# Substitutions in a minibinder against alcohol dehydrogenase

The target is alcohol dehydrogenase, or possibly one domain of it.

Target sequence: MRDRLCSKVACAREAVTTLTFDYGDQMAALGPLGGGNDPHAHDLCAIHTDRLSVPKGWVVVRHETLRV

Starting binder sequence: GRLRFTLDVTVKNGRVTVRPVGESSSLIVTPHVFDDGDDDSLPVLFEIRDKNGKVYYLSMIVVKNSRQIIRAEADDDGYATILN

Here is the predicted structure of the unmutated complex.
Amino acid sequence: MRDRLCSKVACAREAVTTLTFDYGDQMAALGPLGGGNDPHAHDLCAIHTDRLSVPKGWVVVRHETLRV
Amino acid sequence: GRLRFTLDVTVKNGRVTVRPVGESSSLIVTPHVFDDGDDDSLPVLFEIRDKNGKVYYLSMIVVKNSRQIIRAEADDDGYATILN
Repeated sequence: MRDRLCSKVACAREAVTTLTFDYGDQMAALGPLGGGNDPHAHDLCAIHTDRLSVPKGWVVVRHETLRV
Repeated sequence: GRLRFTLDVTVKNGRVTVRPVGESSSLIVTPHVFDDGDDDSLPVLFEIRDKNGKVYYLSMIVVKNSRQIIRAEADDDGYATILN
């Protein structure tokens, strides 16, 4: 089986996080890869995970997936 | 039931402009952009509010420097997915 790829257009990197949203709290969560079948979530590679910003009024919560 | 809507989405210079089109023109759509520095695309959460104040959400990755016509359908919980 192939590893899951980053959902970004033209990105061929392996996904390492799943981006999800909590609309009630205006929160974007970057956490471990989910089940892969959530149409409202997006898989991101490490580069896009690290660079993600949120709009005004939103917060980002980053869950560590690997300790260094 | 379910709300179907069509959005005309333009991305230029990292800015997202969205217009509901046709029968969707009564909707108020607010894009929330989660810029990740990618040269080709942006994660965007569209907040869609109908005339009664009910809110629906569509999350997608939009292509930079493009114009896309997006057709979507909201489920019973107000979360939308793209139609083919």

Every structure and binding outcome described here is computed rather than measured.

(1) The first mutant makes F34H and I61M in the binder. F34 sits among the target's F21, A28, V54, P55 and W58, while I61 lies against its S7, K8 and H42. Our calculations indicate that the pair disfavors complex formation, so the starting sequence remains the working design. The mutant cannot be placed reliably on the target. Histidine may be too polar for the hydrophobic patch, though either substitution could be responsible.

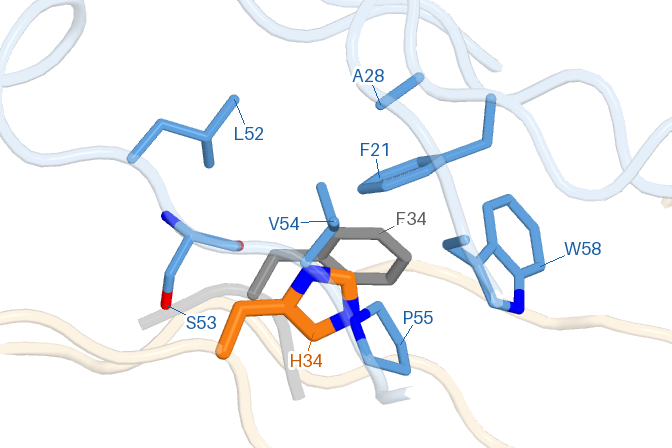
Binder F34H near target F21, V54, P55 and W58, with the old side chain gray, the new one orange and target residues blue. In every panel, a dashed line is a polar contact in that particular model; some don't hold up in repeat predictions, and the text doesn't count them.

(2) F34Y adds a hydroxyl at the same patch, and L45F enlarges a residue touching target Y23 and W58. Computed against the working design, the outcome is negative for binding, and neither is kept. Again no dependable bound structure emerges. The two larger side chains may crowd each other around target W58.

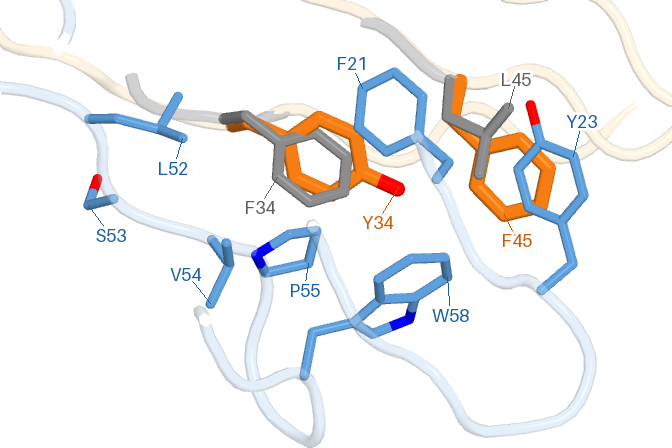
Binder F34Y and L45F near target F21, Y23 and W58.

(3) P43I replaces a proline that only grazes target K8, L19 and L52, and Y79R replaces a ring resting on target Y23 and H40. This mutant shows better predicted binding and becomes the working design. I43 settles against target K8 and L19, R79 keeps the tyrosine's partners, and binder V63 now meets target V9. Isoleucine plausibly fills space that proline leaves open, although arginine may also contribute.

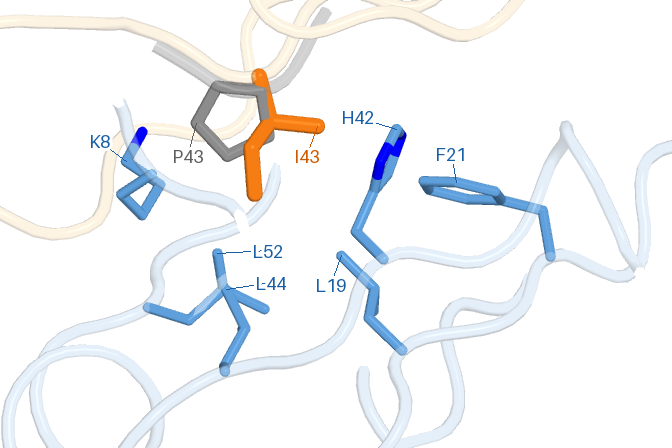
Binder P43I near target K8, L19, L44 and L52.

(4) H32K changes a residue at the fringe of target P55 and W58. S59P changes a serine that touches target F21 and H40 and hydrogen-bonds to H42. If both are made, binding is predicted to be far better, and both enter the working design. K32 rests on target P55, while P59 keeps the F21 and H40 contacts without the hydrogen bond. Proline may offer a compact nonpolar surface and steady the backbone, but its share of the gain is not isolated.

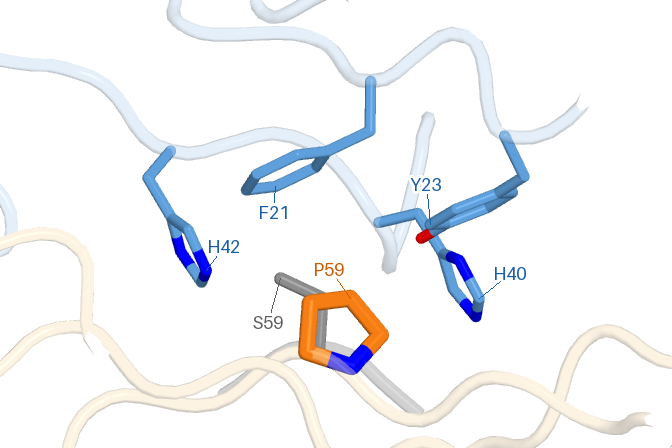
Binder S59P near target F21, H40 and H42.

(5) P59A removes the ring lying against target F21 and H40, and A80T alters a residue whose backbone hydrogen-bonds to H40. From what the model says, the pair likely diminishes binding greatly, so it is dropped. T80 keeps the backbone bond, but A59 reaches only F21. Binder R79 and T81 also lose target Y23 and P39, respectively, suggesting that their strand sits less snugly.

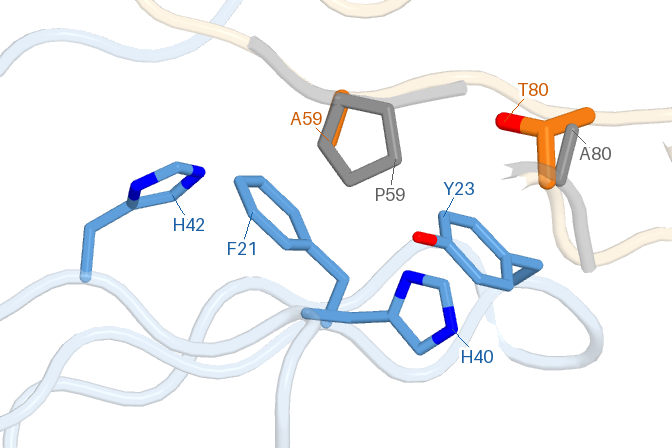
Binder P59A and A80T near target F21, Y23 and H40.

(6) F34L takes the aromatic ring out of the hydrophobic patch. D36N neutralizes a loop residue that touches target H48 and L52 and forms a salt bridge with K8. The thing to know about this pair is that it weakens the predicted interaction, and it is not retained. L34 loses target A28, V54 and W58, gains L52, and takes over binder D35's backbone bonds to target S53. N36 merely brushes target R51. New salt bridges from binder D35 and D38 apparently cannot offset the lost packing.

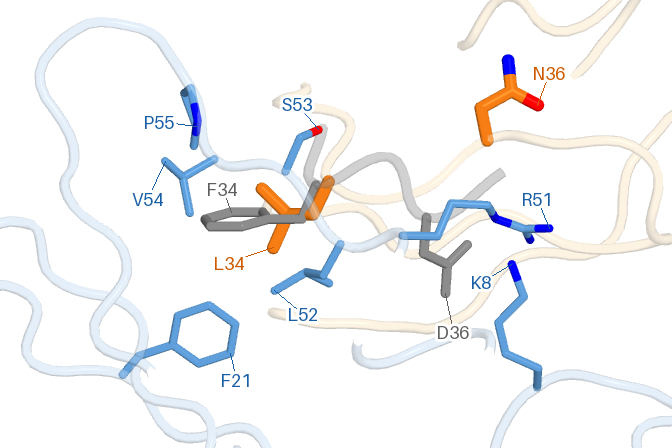
Binder F34L and D36N near target K8, F21, R51 and S53.

(7) L42A trims a residue in marginal contact with target K8, and P59M replaces the proline beside target F21 and H40. The computed outcome is strongly negative for binding, leaving the working design unchanged. A42 stays marginal, while M59 touches target F21 and H42 but not H40. Since position 42 has so little contact, exchanging a rigid ring for a flexible chain seems the likelier cause.

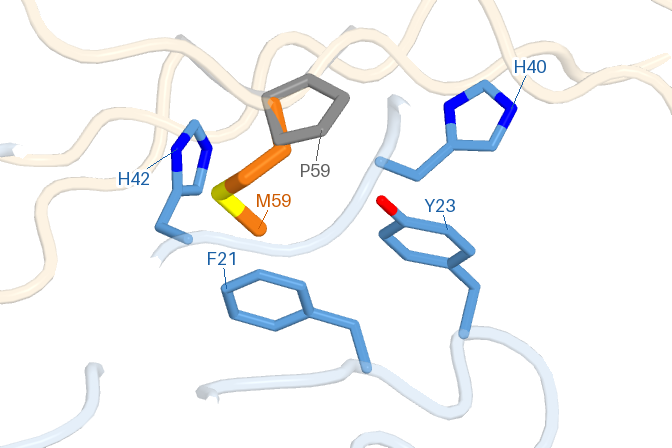
Binder P59M near target F21, H40 and H42.

(8) D36L removes the charge paired with target K8, and I61M replaces the branched side chain against target S7, K8 and H42. Our calculations indicate that this disfavors complex formation, and the working design stands. L36 touches target K8, L44 and H48, and M61 loses H42. Binder D40 picks up a salt bridge to K8, but binder D35 and S41 each give up backbone hydrogen bonding, which may outweigh it.

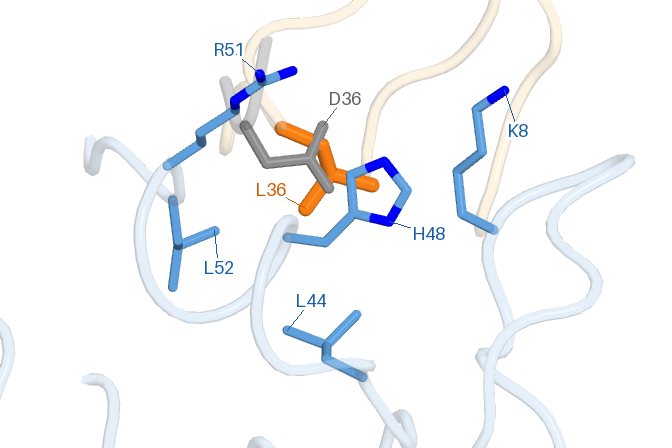
Binder D36L near target K8, L44 and H48.

(9) P59H places histidine beside target F21 and H40, and R79Y restores tyrosine where arginine touches target Y23 and H40. Computed against the working design, the result is sharply negative for binding, and both are discarded. H59 keeps the proline's partners, adds target H42, and hydrogen-bonds to Y23 and the H40 backbone. However, binder Y79 loses H40, and binder I43 loses target L19 and L44. The added bonds may come at the expense of packing nearby.

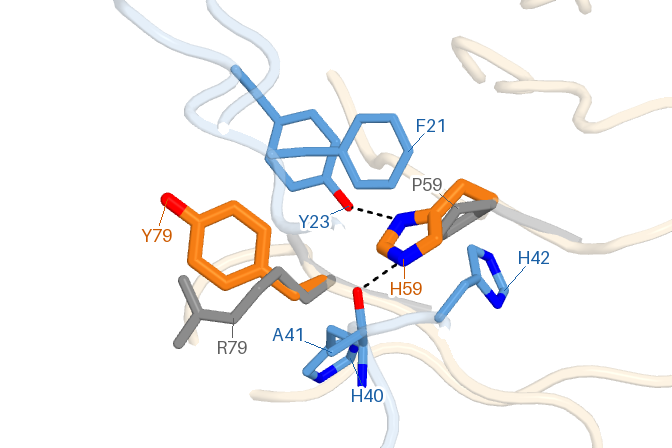
Binder P59H and R79Y near target F21, Y23, H40 and H42.

(10) V55T changes a residue with no lasting target contact, and T81I changes one resting on target P39. The mutant shows better predicted binding and is carried forward as the working design. T55 stays off the interface and I81 stays on P39, while binder D38 trades its hydrogen bond to target H48 for a salt bridge with K8. Isoleucine probably suits the nonpolar proline ring better, though an indirect effect of T55 is possible.

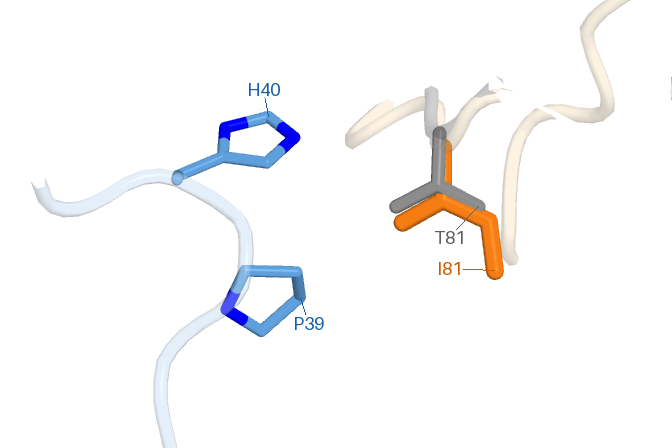
Binder T81I near target P39 and H40.

(11) D36Y replaces the aspartate paired with target K8, and E47V replaces a glutamate that skims target Q26 and W58. If these are made, binding is expected to be poorer, so neither is adopted. Y36 still touches target K8, H48 and L52 but forms no salt bridge, and V47 makes no consistent contact. Binder S41 also loses its hydrogen bonds to K8, suggesting a weakened polar network around that lysine.

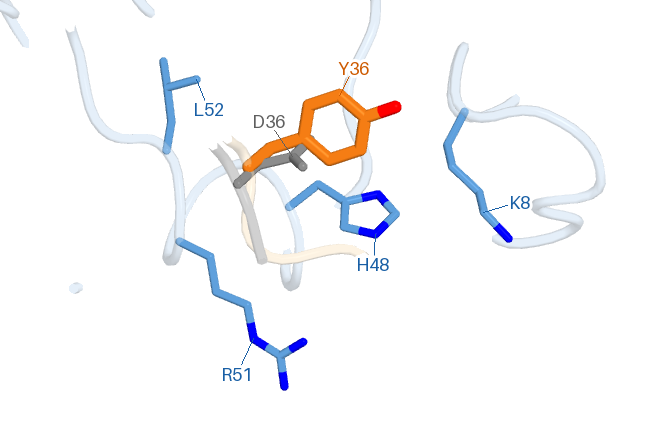
Binder D36Y near target K8, H48 and L52.

(12) P59S returns serine to the site against target F21 and H40, while I61M alters the contact with target S7, K8 and H42. According to the model, this likely diminishes binding by a wide margin, and the working design is kept. S59 regains its hydrogen bond to H42, and both positions retain their partners. These local contacts do not explain the drop, although binder F34, D38 and I43 lose contacts elsewhere.

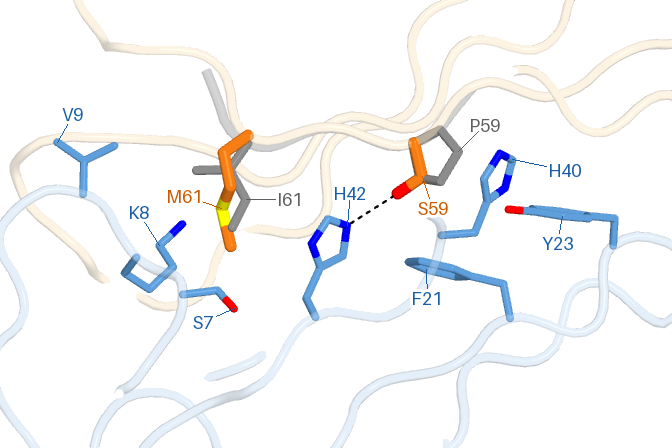
Binder P59S and I61M near target S7, K8, F21 and H42.

(13) K32I changes the lysine on target P55, and A80L enlarges the alanine whose backbone bonds to target H40. The thing to know here is that the predicted interaction weakens, so both are left behind. Each new residue preserves the old contact, and binder F34 loses target A28. The contacts offer little further explanation.

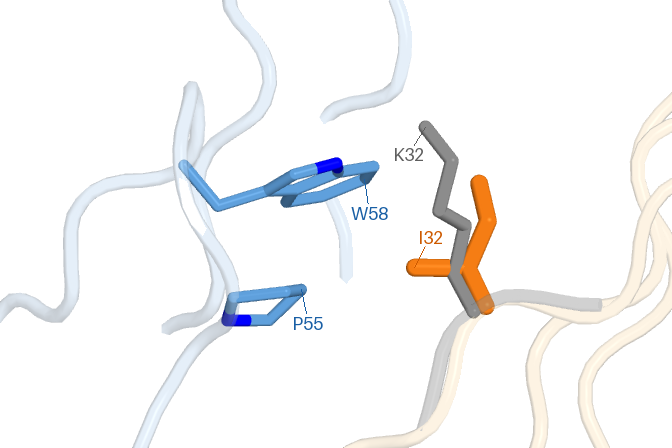
Binder K32I near target P55 and W58.

(14) I61V shortens the side chain against target S7, K8 and H42, and I81L reshapes the one on target P39. Our calculations indicate that the pair disfavors complex formation, and both isoleucines stay. L81 still meets P39, but V61 only grazes target S7, V9 and H42, and binder D38 loses its salt bridge. Valine appears too short for this site.

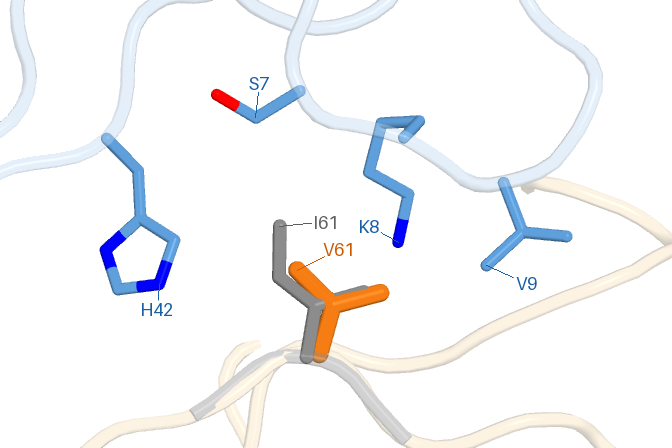
Binder I61V near target S7, K8, V9 and H42.

(15) P59S, at the contact with target F21 and H40, now accompanies A80Y, at the backbone bond to H40. The computed outcome is heavily negative for binding, and neither is kept. Y80 holds the bond and also leans on H40, while S59 hydrogen-bonds to target H42 but leaves H40. Binder V63 and I81 lose target V9 and P39. This again suggests that proline helps seat the surrounding interface.

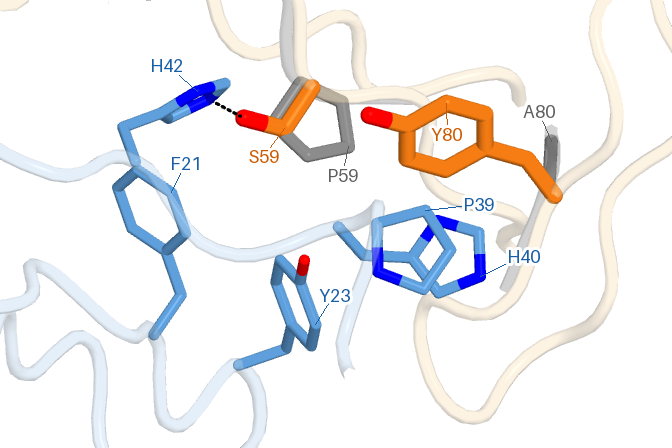
Binder P59S and A80Y near target F21, P39, H40 and H42.

(16) S41Y replaces a serine that touches target V9 and hydrogen-bonds to K8 through both backbone and side chain. Y57R replaces a ring lying against target Y23. The mutant shows far poorer predicted binding and is set aside. R57 still reaches Y23, and Y41 touches K8 and V9 without the hydrogen bonds. Binder D36 and D38 also lose interactions with K8, so the bulky ring may displace that lysine from its polar partners.

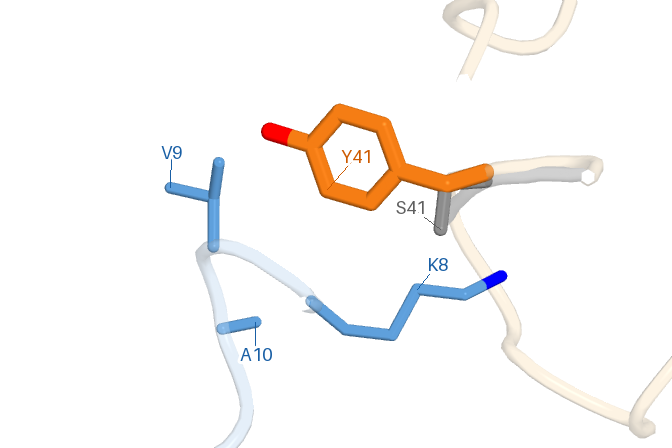
Binder S41Y near target K8, V9 and A10.

The best design overall is mutant 10, which carries H32K, P43I, V55T, S59P, Y79R and T81I. It is predicted to bind far better than the start, with a confidently modelled interface.

Final sequence: GRLRFTLDVTVKNGRVTVRPVGESSSLIVTPKVFDDGDDDSLIVLFEIRDKNGKTYYLPMIVVKNSRQIIRAEADDDGRAIILN

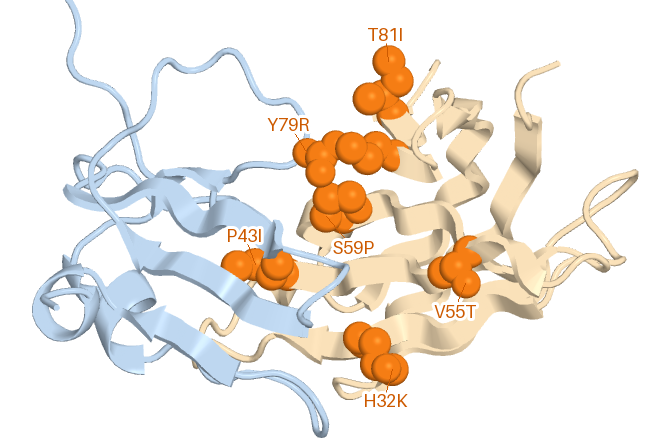
The final complex, with the target pale blue, the binder pale orange and side chains that differ from the start as orange spheres.

Against this target, the predictions favor closely fitted nonpolar side chains: phenylalanine at binder position 34 for the patch around target F21, P55 and W58, proline at 59 against target F21 and H40, and isoleucines at 43, 61 and 81 against target L19, H42 and P39, respectively. Around target K8 they favor small polar partners, namely binder D36, D38 and S41. Backbone bonds from binder D35 and A80 hold target S53 and H40. In the final model, binder L45 and Y57 cover target Y23, binder K32 meets target P55, and binder R79 forms a salt bridge with the target's own D38.

The predictions disfavor replacing binder P59 most consistently, even when the replacement adds hydrogen bonds. They also weigh against changing F34 or I61, removing the charge at 36, and adding bulk at 41 or 80. Because every substitution comes paired with another, each single-position preference remains an inference.